Target, DNA polymerase III subunit chi from a Gammaproteobacteria bacterium: MSNPQVVFYEIPDKDPTMLVRAICKLICEYYRANTNVHVLTANESELTFLDETLWSYPRNSFIPHLRASATQEKCRVTLDCTPTFEGSGSVLINHTNDIPICVEQFDIVCEFVLQQQEMKQQARSKFASYRKKYGNPSFVNISDWENRPILDL

Starting minibinder, 94 residues: MSEEEEEEILEELREEIEELEVKLGEYEDRETERIAEEVSEDESLSEEEKKKELNKRFSELQNLMQGFENAKEIVDNGMIEYMKRVIKLLKKRL

The site centred on a target loop running from Arg59 to Leu66, together with the target's helical residues Tyr31, Arg32, Glu52 and Trp55 and loop residues Lys74 and Cys75. The binder met this surface with its second and third helices and the loop between them. All structures and outcomes were computed rather than measured, each effect coming from a comparison of predicted interfaces. Every design was built on the best one so far, the incumbent, and judged against it.

Once p.Glu19Lys was introduced, the binder was predicted to be neither appreciably tighter nor weaker. Position 19 lay in the binder's first helix, and neither glutamate nor lysine made a persistent contact with the target, which probably explains why reversing the charge mattered so little. The starting design remained the incumbent.

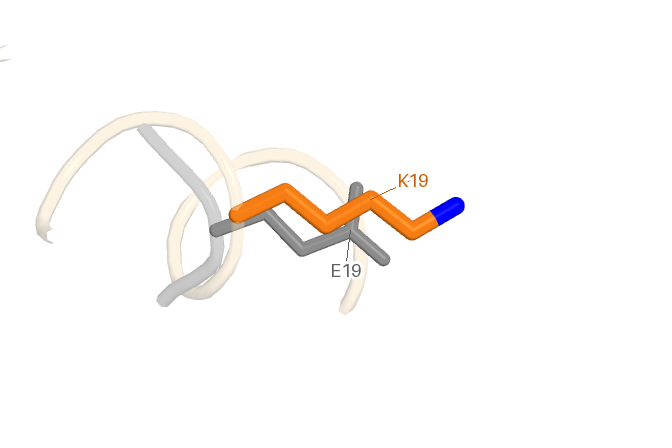
The p.Glu19Lys edit, with the old side chain in gray and the new in orange; target residues, blue in other close-ups, are too distant to appear. Throughout, dashed lines are the polar contacts of just the one model drawn; the text counts only contacts that most of the models share.

Introducing p.Arg85Ile lowered predicted binding. Arg85, in the binder's third helix, had formed a salt bridge with target Glu52 and rested against target Trp55. Isoleucine is short, branched and uncharged, so it could not supply that ion pair. The design could not be placed reliably on the target, leaving its new contacts unknown, and it was set aside.

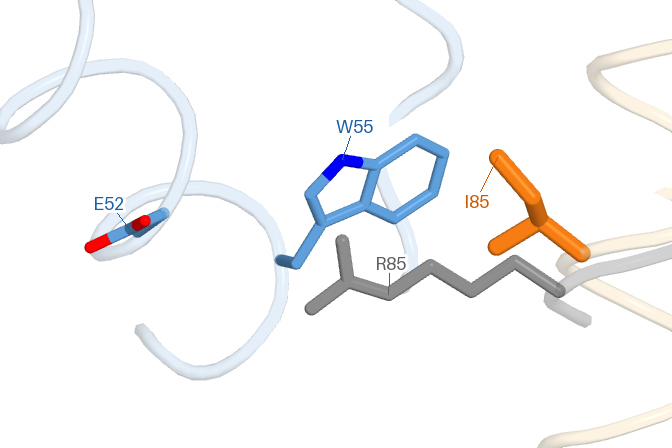
The p.Arg85Ile edit beside target Glu52 and Trp55.

There was reason to expect that p.Tyr82Trp made binding stronger. In the binder's third helix, tyrosine had lain against target Trp55 and Pro64 and hydrogen-bonded to the backbone of target Phe62. Tryptophan kept that packing, extended it to target Phe62 and Ile63, and bonded to the Ile63 backbone instead. Its larger ring appeared to fill this hydrophobic patch more completely. Elsewhere, binder Glu60 and Met79 gained packing against target Arg59 and Pro64, respectively, and binder Asn70 bonded to the target's Phe62 backbone. This design became the incumbent.

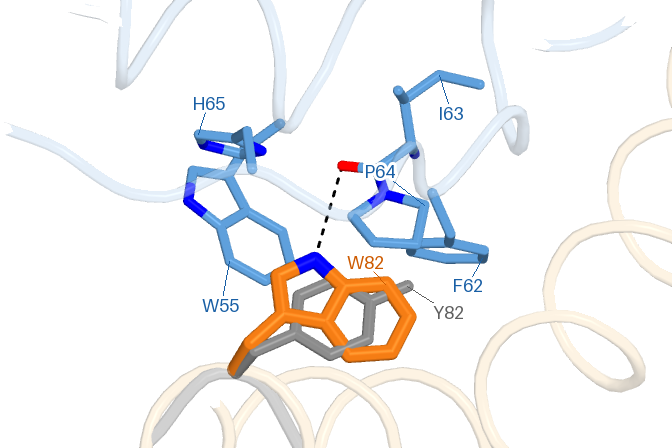
The p.Tyr82Trp edit among target Trp55, Phe62, Ile63, Pro64 and His65.

With p.Leu64Glu in place, the modelled binder became much weaker. Leu64, in the binder's second helix, had leaned on target Asn60 and Phe62. Glutamate still touched Asn60 and hydrogen-bonded to it, but left Phe62. Binder Glu60 also lost its packing with target Arg59 and its backbone bond to Asn60, and binder Asn63 lost its bond to target Arg32. New contacts from binder Asn70 and Arg93 apparently did not compensate for placing a charge beside an aromatic surface, and the edit was dropped.

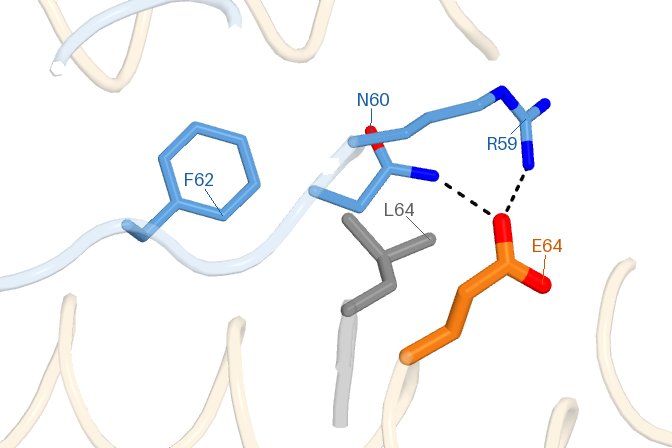
The p.Leu64Glu edit with target Arg59, Asn60 and Phe62.

Introducing p.Arg93Met raised predicted binding. Near the end of the binder's third helix, arginine had hydrogen-bonded to target Asn60 but also sat close to the positively charged target Arg59. Methionine only grazed Asn60, and binder Glu60 no longer packed against Arg59. Relief of charge repulsion probably outweighed these losses. The edit joined p.Tyr82Trp in the incumbent.

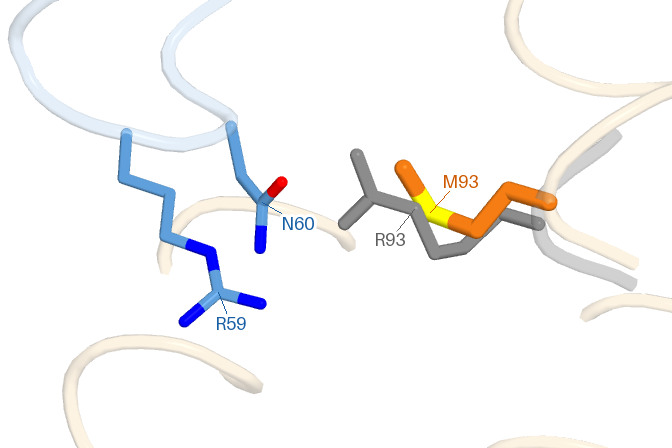
The p.Arg93Met edit near target Arg59 and Asn60.

The p.Arg85Tyr edit was expected to make binding much weaker, and it was not retained. Although tyrosine can in principle stack on a ring such as target Trp55, it lacks the charge with which arginine had engaged target Glu52. No dependable bound arrangement emerged, so this explanation rested on the old contacts alone.

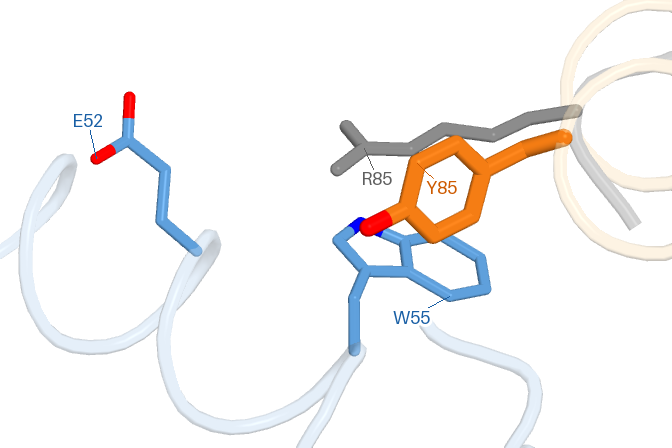
The p.Arg85Tyr edit with target Glu52 and Trp55.

Once p.Trp82Tyr restored the original residue, the binder was predicted to be far weaker. Tyrosine again bonded to the backbone of target Phe62 and touched target Trp55 and Pro64, but gave up the packing against Phe62 and Ile63. The contacts that binder Asn70 and Met79 had gained with tryptophan also disappeared. The reversal supported the value of the larger ring, now alongside binder Met93, and Trp82 stayed.

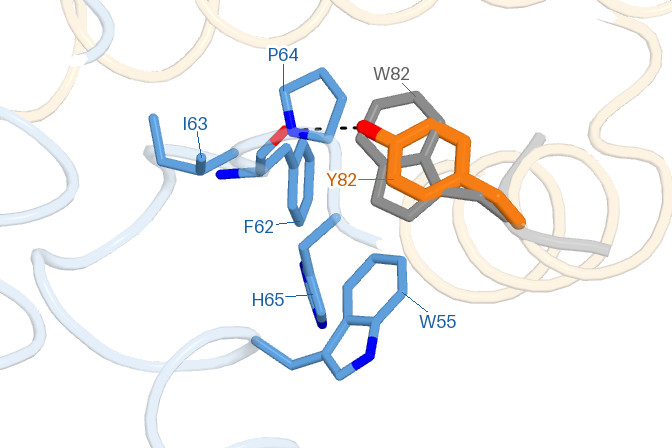
The p.Trp82Tyr edit among target Trp55, Phe62, Ile63, Pro64 and His65.

Introducing p.Met79Thr sharply lowered computed binding. From the binder's connecting loop, methionine had reached target Pro64, His65, Leu66 and Cys75, whereas the shorter, more polar threonine merely brushed Leu66. Farther away, binder Glu60 lost its salt bridge with target Arg59 and its backbone bond to target Asn60, and binder Asn63 lost its bond to the Arg59 backbone. Methionine may therefore have helped to seat the second helix as well, and it was kept.

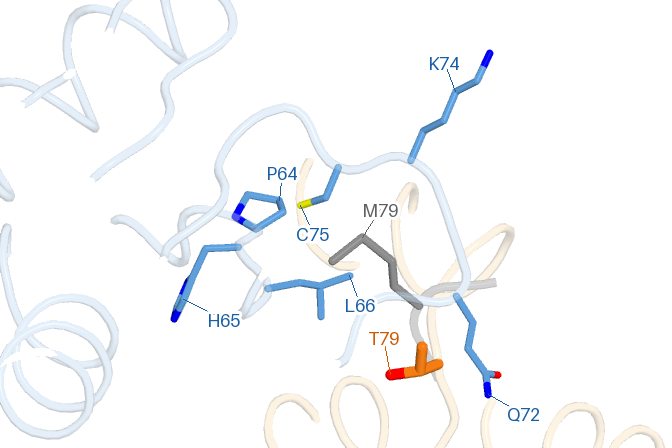
The p.Met79Thr edit with target Pro64, His65, Leu66, Gln72, Lys74 and Cys75.

There was reason to expect that p.Leu64Met made binding weaker. Methionine stayed against target Asn60, with a hydrogen bond between their backbones, but lacked leucine's contact with target Phe62. Hydrophobic character alone thus seemed insufficient here, and the incumbent was unchanged.

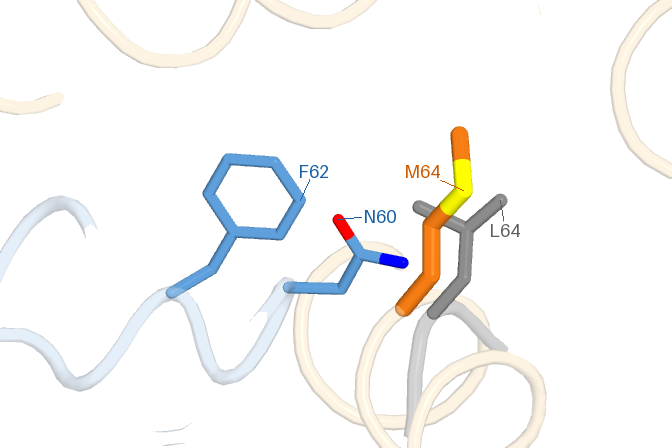
The p.Leu64Met edit beside target Asn60 and Phe62.

Once p.Leu64Ser was introduced, the binder became much weaker in the prediction, and its position on the target was uncertain. Small, polar serine presumably could not cover the surface that leucine had occupied on target Asn60 and Phe62. The edit was discarded.

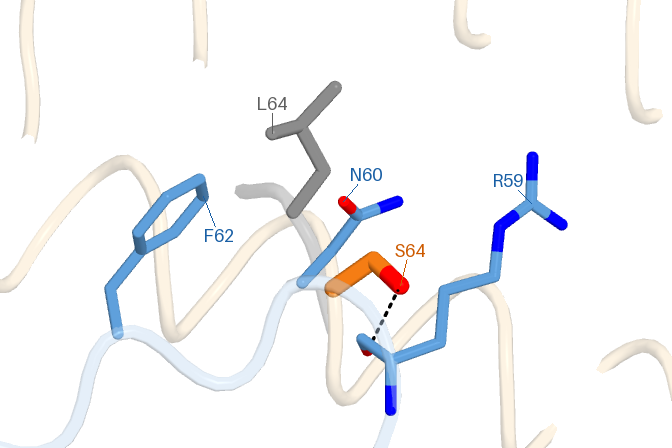
The p.Leu64Ser edit near target Arg59, Asn60 and Phe62.

Introducing p.Leu90Phe reduced modelled binding. Both side chains, projecting from the binder's third helix, touched target Phe62, and binder Met93 now reached that ring too. However, binder Trp82 lost its hydrogen bond to the backbone of target Ile63, suggesting that the added bulk disturbed the fit farther along the helix. Leu90 was retained.

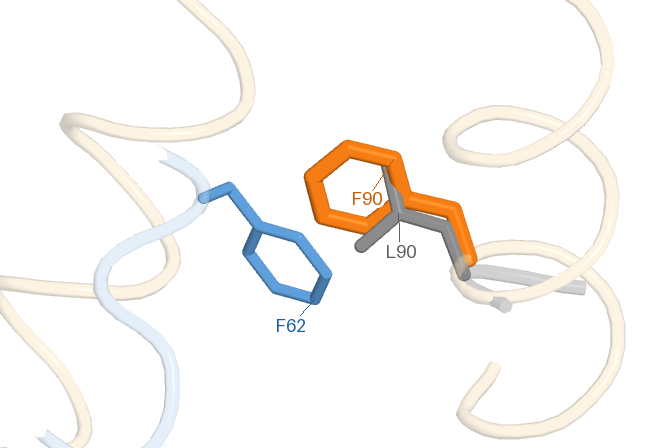
The p.Leu90Phe edit next to target Phe62.

Much weaker binding was expected from p.Arg85Phe, which was not carried forward. Arginine had engaged both Glu52 and Trp55 of the target, while the phenylalanine design gave no trustworthy complex to inspect. As with tyrosine, a neutral ring seemed a poor replacement for the salt bridge.

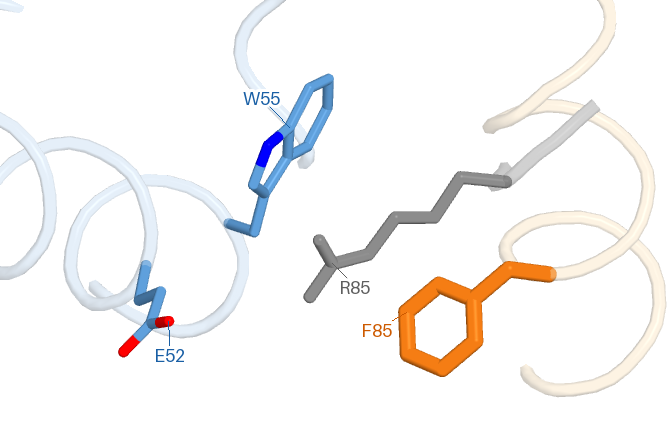
The p.Arg85Phe edit near target Glu52 and Trp55.

With p.Leu64Phe introduced, the binder was predicted to become far weaker, and the incumbent stood. A rigid ring may have been too bulky for leucine's place against target Asn60 and Phe62, but the binding geometry was too uncertain for contacts to confirm this.

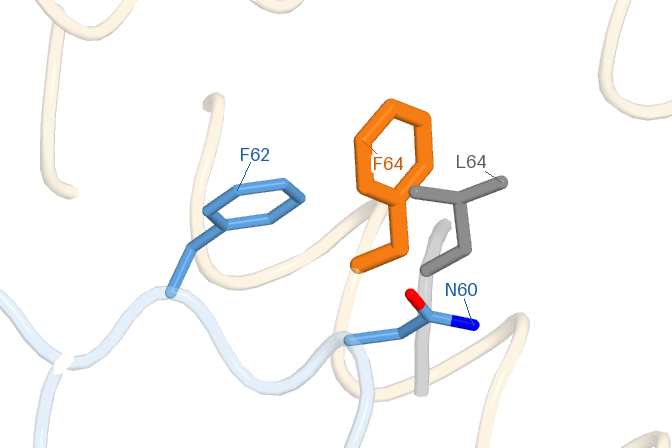
The p.Leu64Phe edit with target Asn60 and Phe62.

Introducing p.Arg85Lys greatly lowered predicted binding. Lysine preserved the positive charge and the contact with target Trp55, yet made no salt bridge with target Glu52. The ion pair therefore seemed to need arginine's longer reach or its flat guanidinium group, and the binder kept Arg85.

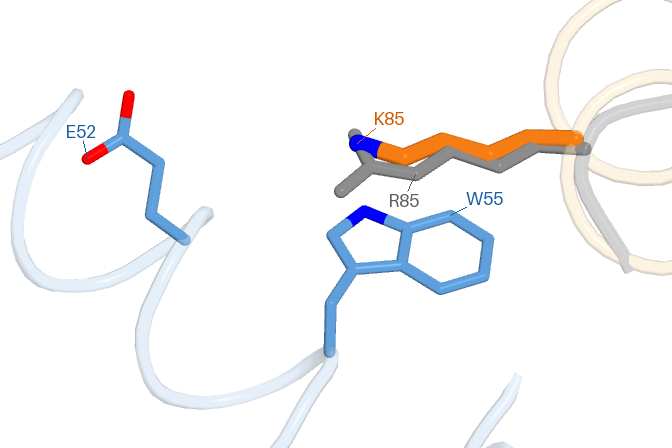
The p.Arg85Lys edit alongside target Glu52 and Trp55.

There was reason to expect that p.Val86Phe made binding stronger. In the incumbent's third helix, valine already touched target Trp55 and Phe62, and phenylalanine kept the same partners. Binder Met93 gained contact with Phe62 as binder Leu90 lost it. These contacts did not by themselves explain the gain, though a larger aromatic side chain plausibly buried more of both target rings. This design became the incumbent.

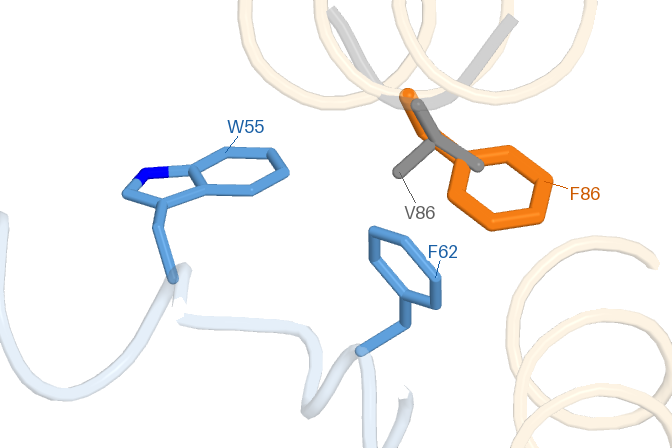
The p.Val86Phe edit with target Trp55 and Phe62.

The best design overall, p.Tyr82Trp/p.Val86Phe/p.Arg93Met, was predicted to bind far more strongly than the starting binder, and its interface was modelled with confidence. Its sequence was: MSEEEEEEILEELREEIEELEVKLGEYEDRETERIAEEVSEDESLSEEEKKKELNKRFSELQNLMQGFENAKEIVDNGMIEWMKRFIKLLKKML

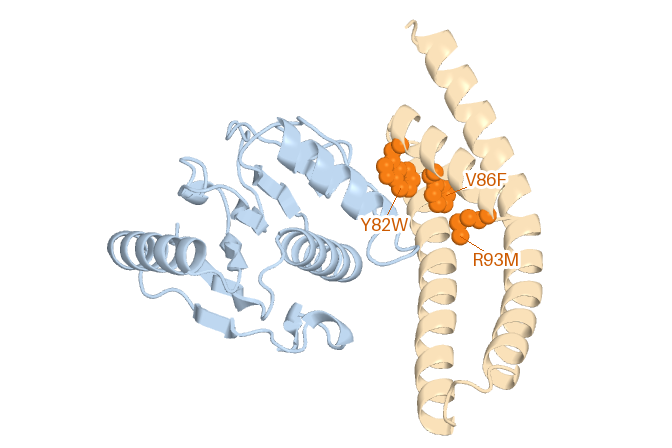
The whole final complex, with the target in pale blue, the binder in pale orange and side chains that differ from the start as orange spheres.

The predictions favored a binder that covered target Trp55, Phe62, Ile63 and Pro64 with well-fitted hydrophobic side chains. On the binder, this meant tryptophan at 82, phenylalanine at 86, the long side chain of methionine at 79, and leucine at 64, where charged, small, unbranched and aromatic replacements all fared worse. They also favored arginine at 85, paired with target Glu52, and uncharged methionine at 93, near target Arg59. Binder Glu60, Asn63, Asn70, Ile74, Asn77 and Leu89 completed the interface but were not varied. The choices to avoid were a positive charge facing target Arg59, a short polar residue at binder position 79, an aromatic ring at 90, and replacement of binder Leu64 or Arg85, even by a chemically similar residue.